# Designing a binder for a BolA family transcriptional regulator

The target is a BolA family transcriptional regulator from Myxococcota.

Target sequence: MTPDQIAAKVRAALPDAEVALEDLTGTKDHWKIRVVSTAFAGKSLMARHRLINAALADELKGPIHALTMELHAPDEAR
Starting design, an 86-residue minibinder and the first reference: GSKKIRIFLDPKTGEIEWEETDDFTFLRFLDPDGITYFLLAKNGNGILMAIPKDASKEEIKKRLKNFEKQIEKFKKEEREKAKAQQ

In silico complex, binder last:
């Protein structure tokens, strides 16, 4: 699975998302993802992670084993 | 030091276990599809690991070991970010 495919899944769920990805282990199954989206504004820690879990639900069942996340609203991304 | 908060719910229903340690929130929860998630988080940042319901014991052990390594790296980075925001 490629970074572009992961980013496309996130943007399908969060159309305004700025997405950056890094393959932390070189094995394409543990990714660091940074997402900036208005969808995170006012949302709790758990709610933000649930949005990403839902966007990548199929991938978390298979090719993605772990995901390091930085999830910010636009006013938090400084 | 800091108090830990642990929540253990009915194991029959697949439940959220919740614990707070070292200024981080740790969650273990079960998705309806049978995936077990482990999340360590602070603020808007977190590290999530997924274990499918049909994973072998060997695969689970491997993922937990890798997760422990990534947790230490994640914690270090988050503490450094907190210091840099002065």
């Amino acid at each position: 699975m490629t970074p572009d495919q992961i980013a496309a899944k996130v943007r399908a769920a969060l159309p305004d998302a700025e997405v950056a990805l890094e393959d932390l282990t070189g094995t394409k199954d543990h990714w660091k993802i940074r997402v900036v989206s208005t969808a995170f504004a006012g949302k709790s820690l758990m709610a933000r992670h649930r949005l990403i879990n839902a966007a990548l639900a199929d991938e978390l069942k298979g090719p993605i084993h772990a995901l390091t996340m930085e999830l910010h609203a636009p006013d938090e991304a400084r | 030091g800091s108090k830990k908060i642990r929540i253990f719910l009915d194991p029959k229903t697949g439940e959220i276990e919740w614990e707070e340690t070292d200024d981080f929130t740790f969650l273990r929860f079960l998705d309806p599809d049978g995936i077990t998630y482990f999340l360590l988080a602070k603020n808007g940042n977190g590290i999530l690991m997924a274990i499918p319901k049909d994973a072998s014991k060997e695969e689970i052990k491997k993922r937990l070991k890798n997760f422990e390594k990534q947790i230490e790296k994640f914690k270090k980075e988050e503490r450094e970010k907190a210091k840099a925001q002065q």

Every structure and every outcome here is computed; nothing about binding has been measured.

## 1. Positions 29 and 48

What happens when the first candidate carries tyrosine in place of Phe29 and proline in place of Leu48, both on binder strands?

Prediction: the candidate is a poorer predicted binder, and the reference stays. In the reference, Phe29 packs against target Met46. Leu48 covers target Leu60 and Met69, while its backbone pairs with that of target Leu67. The candidate's modelled placement is too uncertain to show replacement contacts. Proline has no backbone N-H, which probably suits a paired strand badly, though the tyrosine may contribute.

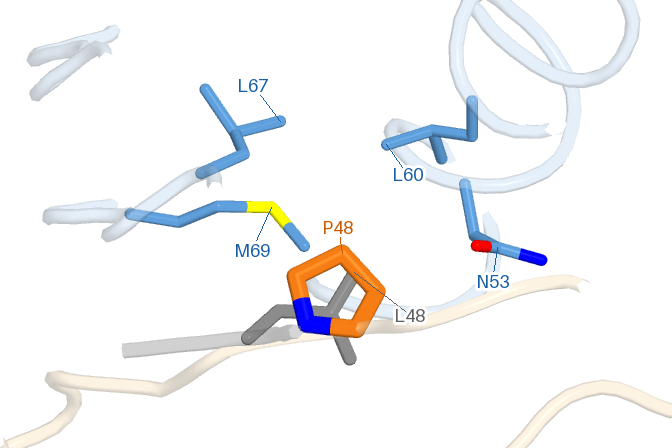
Proline in place of Leu48, with the old side chain gray, the new one orange, and target Asn53, Leu60, Leu67 and Met69 blue. In every panel, a dashed line is a polar contact in that particular model; only those that persist from model to model count as bonds in the text.

## 2. Positions 52 and 74

Now try tyrosine in place of Pro52, on a strand, and threonine in place of Phe74, on the helix. Does the reference tolerate the pair?

Prediction: the candidate is predicted to bind far worse, so neither mutation is kept. Pro52 only grazes target Lys61, whereas Phe74 packs on target Thr68. No reliable arrangement emerges for the new side chains. Threonine offers much less surface than phenylalanine, a likely part of the loss, but the two mutations are not separated.

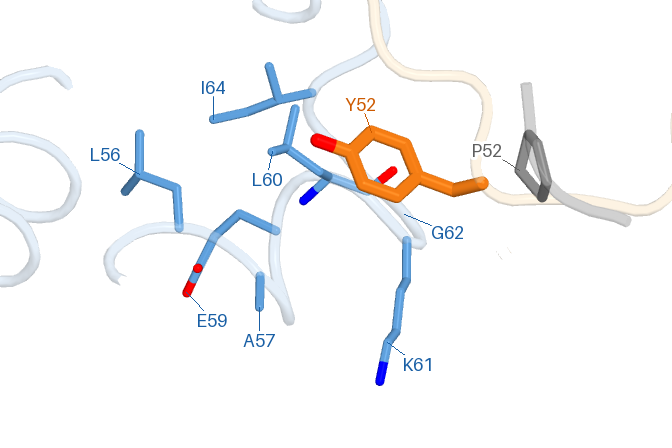
Tyrosine in place of Pro52, laid onto the earlier design's pose, near target Leu60, Lys61 and Gly62.

## 3. Positions 46 and 63

Can a strand glycine take a side chain? This candidate has leucine in place of Gly46 and glutamine in place of Arg63, on the helix.

Prediction: the pair is predicted to be strongly deleterious, and the reference is unchanged. Gly46 pairs backbone to backbone with target Met69; Arg63 hydrogen-bonds to target His65 and packs against it. The model gives no dependable view of what replaces these contacts. Leucine's bulk where there was none may be a problem, but the loss of arginine could matter too.

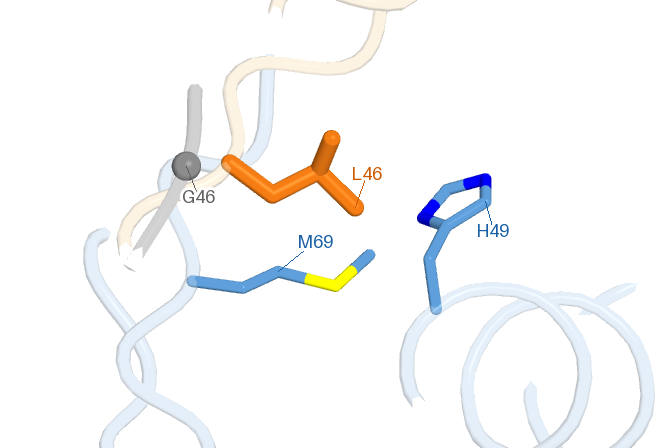
Leucine in place of Gly46, with target His49 and Met69.

## 4. Position 48

Return to the strand and make one mutation: valine in place of Leu48. Is a slightly smaller hydrophobic side chain a help or a hindrance?

Prediction: the candidate comes out ahead in the prediction and becomes the reference. Val48 still covers target Leu60 and Met69, adds target Leu67, and keeps the backbone pairing with Leu67. The pose shifts: binder Phe38 now reaches target Met46, His49 and Asn53, while Ile35, Tyr37 and Leu39 lose their packing. Valine's branched shape generally suits strands, which may help here.

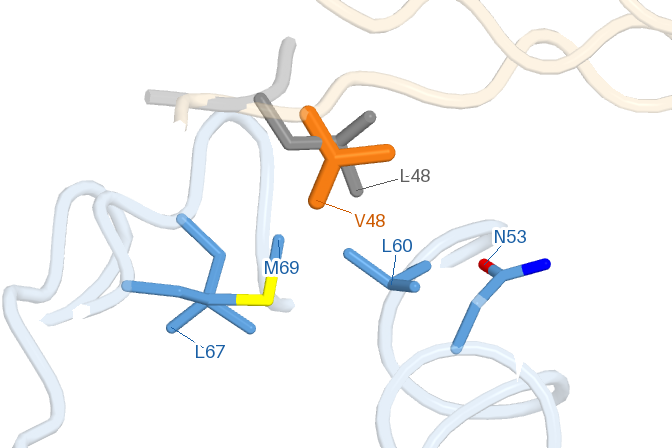
Valine in place of Leu48, with target Asn53, Leu60, Leu67 and Met69.

## 5. Positions 47 and 66

What do two modest trims do, valine in place of Ile47 on the strand and serine in place of Asn66 on the helix?

Prediction: together they make a better predicted binder, and both are carried forward. Val47 keeps the packing on target Thr68. Asn66 had no steady target contact, but Ser66 hydrogen-bonds to target His30 and packs on it. Nearby, Gln70 gains target Leu24 and a hydrogen bond to the backbone of target Trp31. The new polar contacts plausibly help, though credit belongs to the pair.

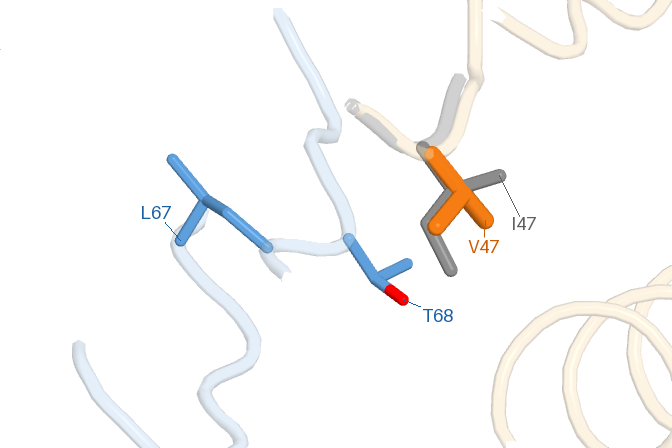
Valine in place of Ile47, with target Leu67 and Thr68.

## 6. Positions 45 and 46

Does Gly46 accept a smaller side chain than leucine? Here threonine stands in place of Gly46, beside histidine in place of Asn45.

Prediction: this candidate is a far poorer predicted binder, and the reference stands. Asn45 packs on target Glu70, and Gly46 holds its backbone pairing with target Met69. The modelled pose is again too unsure to say what becomes of either contact. Added bulk at position 46 is a reasonable suspicion, but histidine arrives at the same time.

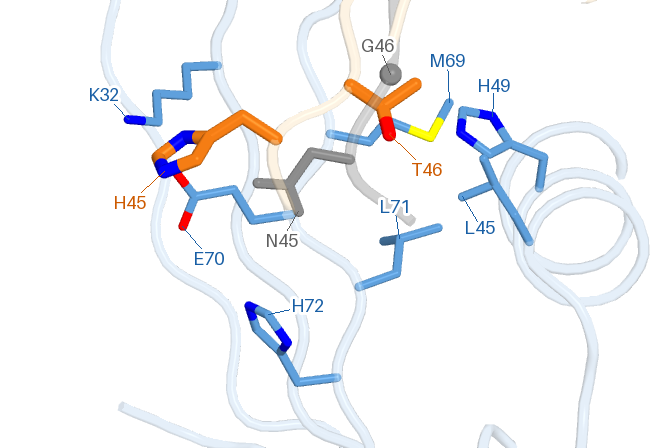
Threonine in place of Gly46 and histidine in place of Asn45, with target His49, Met69, Glu70 and His72.

## 7. Positions 38 and 70

Suppose glutamine goes in place of Phe38, on a strand, and lysine in place of Gln70, on the helix. Can polar and charged groups do these jobs?

Prediction: the candidate falls far behind in the prediction, and both mutations are dropped. Gln38 keeps target His49 and hydrogen-bonds to target Asn53, but gives up packing on target Met69. Lys70 loses target Leu24 and the hydrogen bonds to target Thr68 and the backbone of Trp31. Those losses fit the outcome; the contacts cannot divide the blame.

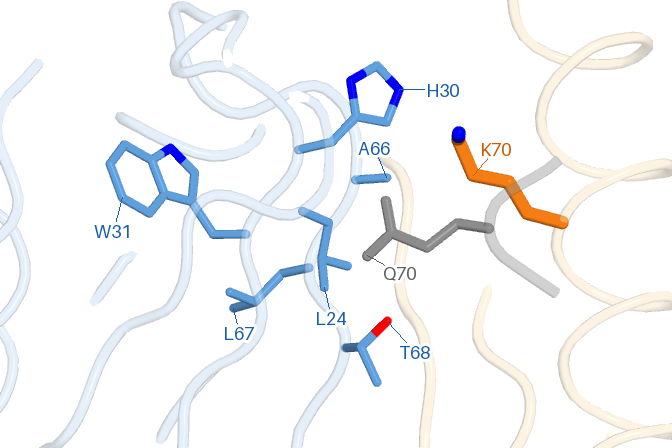
Lysine in place of Gln70, with target Leu24, His30, Trp31, Ala66 and Thr68.

## 8. Positions 27, 29, 30 and 75

Four mutations now: phenylalanine in place of Leu27, leucine in place of Phe29 and proline in place of Leu30, all on one strand, plus valine in place of Lys75 on the helix. Too many at once?

Prediction: the set is predicted to be beneficial, and all four enter the reference. Phe27 packs on target Met46, as Leu27 did. Leu29 turns from Met46 to target Arg50. Positions 30 and 75 have no steady target contact before or after. The salt bridge to target Lys61 passes from binder Asp33 to Asp31. These contacts do not clearly explain the gain.

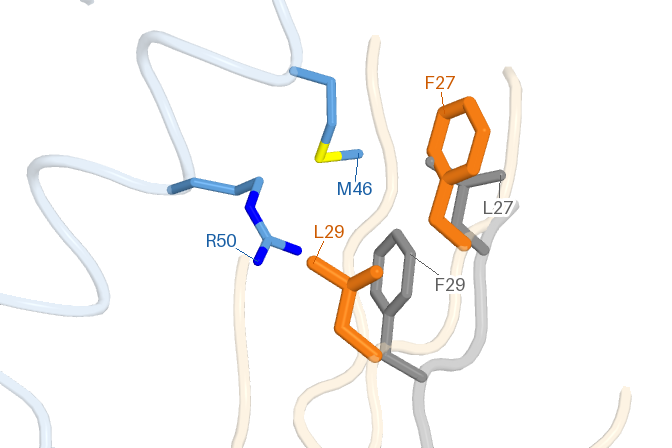
Leucine in place of Phe29 and phenylalanine in place of Leu27, with target Met46 and Arg50.

## 9. Positions 27 and 38

What if tyrosine goes in place of Phe27 and valine in place of Phe38, on neighboring stretches of the sheet?

Prediction: the candidate is predicted to bind better than the reference and replaces it. Tyr27 still packs on target Met46. Val38 gives up target His49, Asn53 and Met69 and meets Met46 instead. Gln70 also loses a hydrogen bond to the backbone of target Ala66. Since the contact list shrinks, it does not account for the improvement.

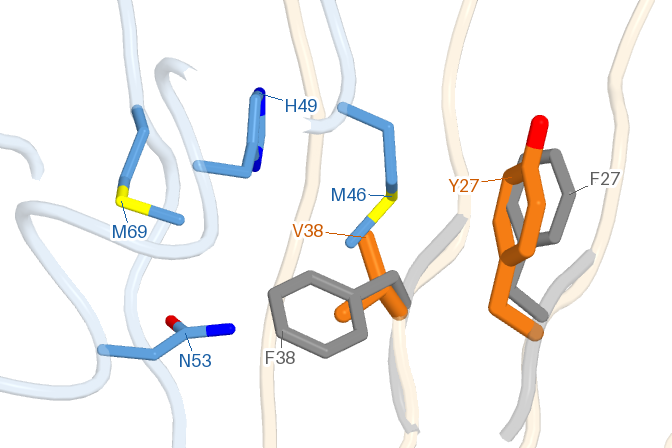
Valine in place of Phe38 and tyrosine in place of Phe27, with target Met46, His49, Asn53 and Met69.

## 10. Position 38

Would a longer side chain now do more? Test leucine in place of Val38, alone.

Prediction: the mutation is predicted to be neutral, and the reference keeps its valine. Leu38 holds target Met46 and adds target His49. Both side chains are hydrophobic, which may be why they are nearly interchangeable here; the extra contact brings no visible predicted benefit.

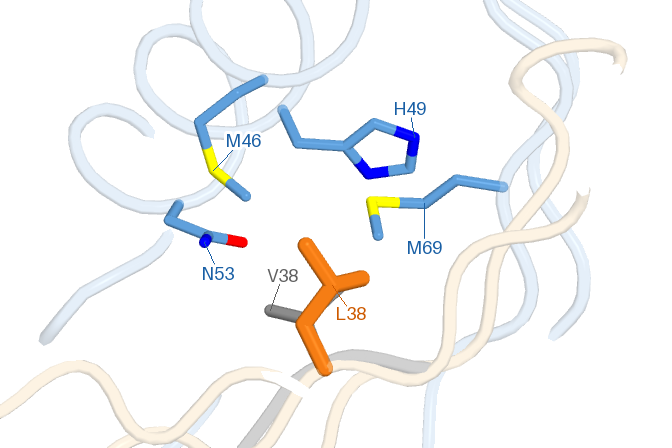
Leucine in place of Val38, with target Met46, His49, Asn53 and Met69.

## 11. Positions 67 and 70

On the helix, place valine in place of Phe67 and tyrosine in place of Gln70. Does an aromatic ring serve at position 70?

Prediction: the pair is predicted to be heavily deleterious, and the reference remains. Yet Val67 packs on target His30, His65 and Ala66, where Phe67 merely brushed Ala66, and Tyr70 preserves glutamine's contacts with target Leu24, His30, Trp31, Ala66 and Thr68. One visible cost is that Ser66 loses target His30. That may matter, but the contacts do not explain so large a drop.

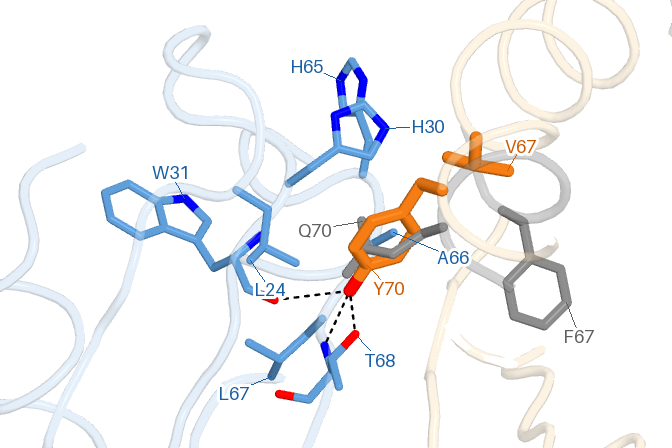
Tyrosine in place of Gln70 and valine in place of Phe67, with target Leu24, His30, Trp31, His65 and Thr68.

## 12. Positions 46 and 59

What about a long, charged side chain at the glycine? Consider lysine in place of Gly46, with proline in place of Glu59 on the helix.

Prediction: the candidate is a far poorer predicted binder, and neither mutation stays. Lys46 retains the backbone pairing with target Met69 and even packs on Met69 and target His49. Around it, though, Val38 loses target Met46, Leu40 loses His49, and Gly44 loses its backbone hydrogen bond to His49. Lysine's size may disturb these neighbors. Pro59 touches nothing on the target, but proline can disrupt a helix, so the cause stays open.

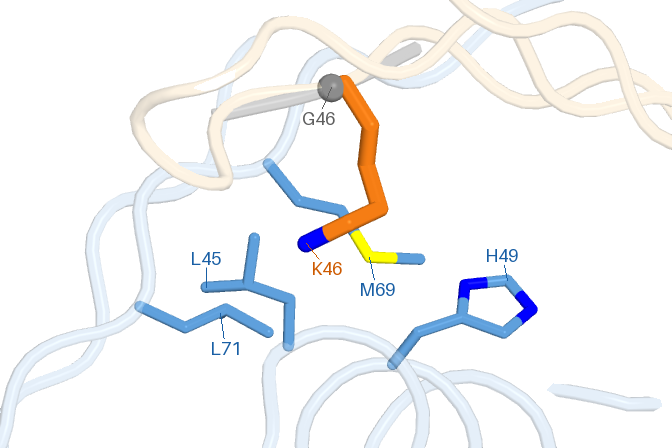
Lysine in place of Gly46, with target Leu45, His49, Met69 and Leu71.

## 13. Position 50

Does more hydrophobic surface help at the strand's far end? Try leucine in place of Ala50, and nothing else.

Prediction: the mutation is predicted to be deleterious, and alanine stays. Leu50 packs on target Leu60, as Ala50 does, and also on target Lys61. In exchange, Val48 loses Leu60, and the salt bridge to Lys61 moves from Asp31 back to Asp33. The larger side chain probably crowds its surroundings.

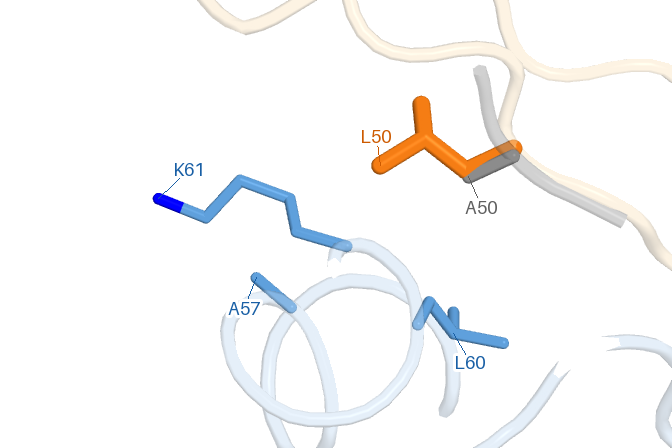
Leucine in place of Ala50, with target Ala57, Leu60 and Lys61.

## 14. Positions 48 and 59

Can position 48 turn polar? Here is asparagine in place of Val48, with glutamine in place of Glu59.

Prediction: the candidate scarcely differs from the reference in predicted binding, and the reference is retained. Asn48 gives up packing on target Leu60 and Leu67, but keeps target Met69 and the backbone pairing with Leu67, and hydrogen-bonds to target His49 and Asn53. The new polar contacts may offset the lost hydrophobic ones. Position 59 has no steady target contact either way.

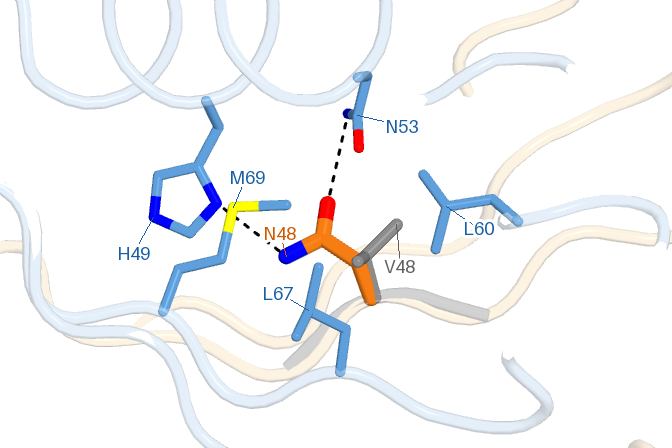
Asparagine in place of Val48, with target His49, Asn53, Leu60, Leu67 and Met69.

## 15. Positions 29, 30, 48 and 66

Now phenylalanine in place of Leu29, leucine in place of Pro30, glutamine in place of Val48 and lysine in place of Ser66. What does the set do?

Prediction: it comes out far behind in the prediction, and the reference is untouched. Phe29 packs more firmly on target Met46 and Arg50, and Lys66 forms a salt bridge with target Asp29. Gln48 hydrogen-bonds to target Asn53 but loses packing on target Leu60 and Leu67. Asparagine lost that packing too without a predicted penalty, so the contacts leave this result unexplained.

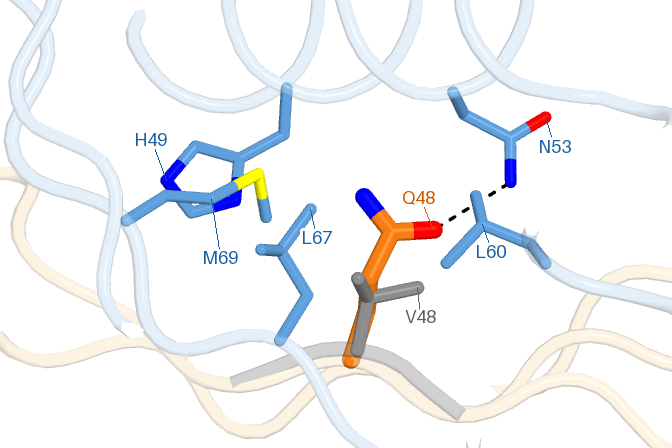
Glutamine in place of Val48, with target His49, Asn53, Leu60, Leu67 and Met69.

## 16. Position 38

One mutation again: proline in place of Val38, in the middle of the sheet. Is being hydrophobic enough?

Prediction: the candidate is predicted to bind far worse, and valine remains. Pro38 has no steady target contact, so target Met46 loses its partner, and Val48 drops target Leu60. Arg63 also exchanges its hydrogen bond to the backbone of Leu60 for one to target His65. Proline's rigid ring and missing N-H probably disturb the strand.

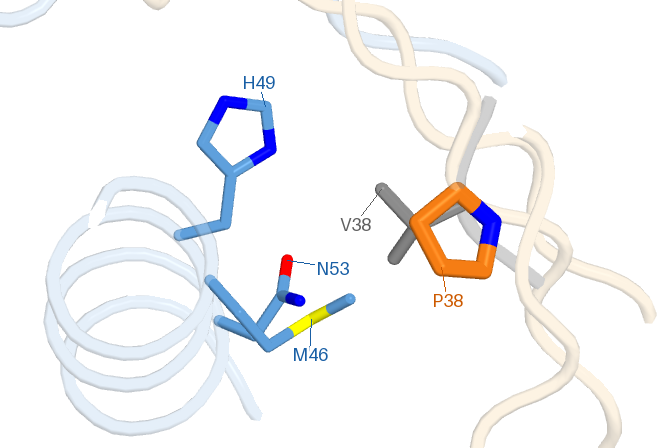
Proline in place of Val38, with target Met46, His49 and Asn53.

## 17. Positions 36, 48, 49 and 67

What follows from valine in place of Thr36, glycine in place of Val48, valine in place of Met49 and tyrosine in place of Phe67?

Prediction: the set is predicted to be severely deleterious, and the reference holds. Gly48 keeps the backbone pairing with target Leu67 but loses all packing on target Leu60, Leu67 and Met69. Val38 swaps target Met46 for His49. The other three positions touch the target only lightly before and after. Having no side chain at position 48 is the likeliest cost, though not an isolated one.

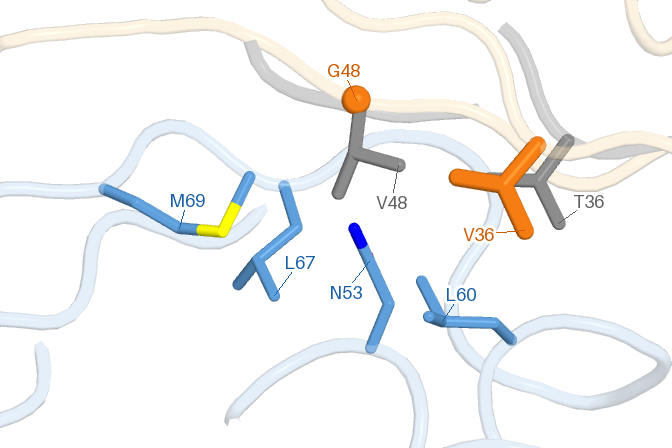
Glycine in place of Val48 and valine in place of Thr36, with target Asn53, Leu60, Leu67 and Met69.

## 18. Positions 42 and 43

Finally, how much does the loop between strands care? Take asparagine in place of Lys42 and serine in place of Asn43.

Prediction: the pair is predicted to be neutral, and the reference is kept. Lys42 and Asn43 only skim target Leu45; Asn42 still does, while Ser43 does not. Leu40 picks up Leu45, and binder Glu78 moves away from the like charge of target Glu70. Such slight contacts probably leave little to lose.

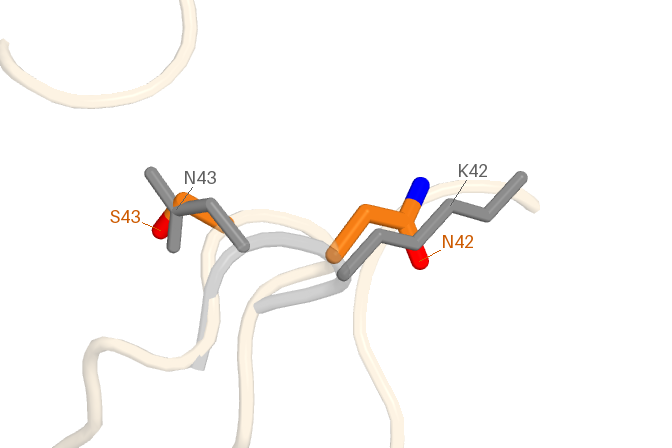
Asparagine in place of Lys42 and serine in place of Asn43, where no target residue is close enough to be drawn.

## The design that remains

The best design is the reference set by candidate 9, which is predicted to bind far better than the starting design. It carries Tyr27, Leu29, Pro30, Val38, Val47, Val48, Ser66 and Val75.

Final design: GSKKIRIFLDPKTGEIEWEETDDFTFYRLPDPDGITYVLLAKNGNGVVMAIPKDASKEEIKKRLKSFEKQIEKFVKEEREKAKAQQ

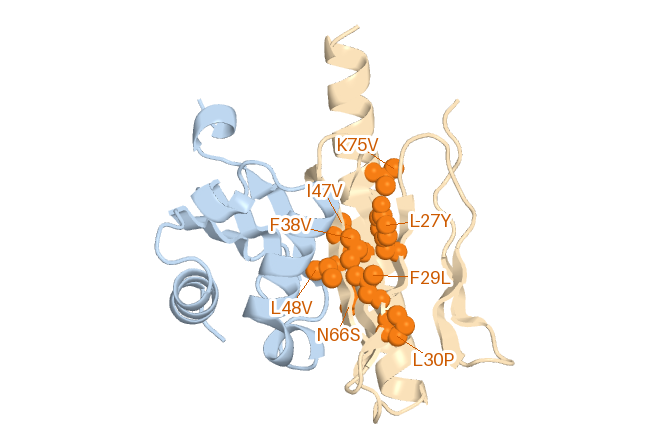
The whole final complex, with the target pale blue, the binder pale orange, and the side chains that differ from the start as orange spheres.

## What this target wants from a binder

The predictions favor a strand whose backbone pairs with target Leu67 and Met69. At position 48, valine does best, covering target Leu60, Leu67 and Met69; asparagine looks tolerable, while proline, glutamine and glycine all appear in losing candidates, each with company. Keep position 46 as glycine: leucine, threonine and lysine all accompany large predicted losses, though never alone. Keep position 50 small, since leucine by itself is predicted to hurt.

Against target Met46, position 38 wants a modest hydrophobic side chain, valine or leucine, and not proline. An aromatic at position 27 also meets Met46 in the improved designs. Near target Lys61, an acidic residue at position 31 or 33 supplies fitting charge.

On the helix, serine at position 66 and glutamine at position 70 offer polar contacts around target His30, Trp31 and Thr68. Replacing Gln70 with lysine or tyrosine goes with large predicted losses, as does replacing Arg63 or Phe74, but always in company, so these are cautions and not proofs. The loop at positions 42 and 43 appears free to vary.

Above all, the predictions advise against judging a mutation by its own new contacts: several candidates gain some and still fall behind.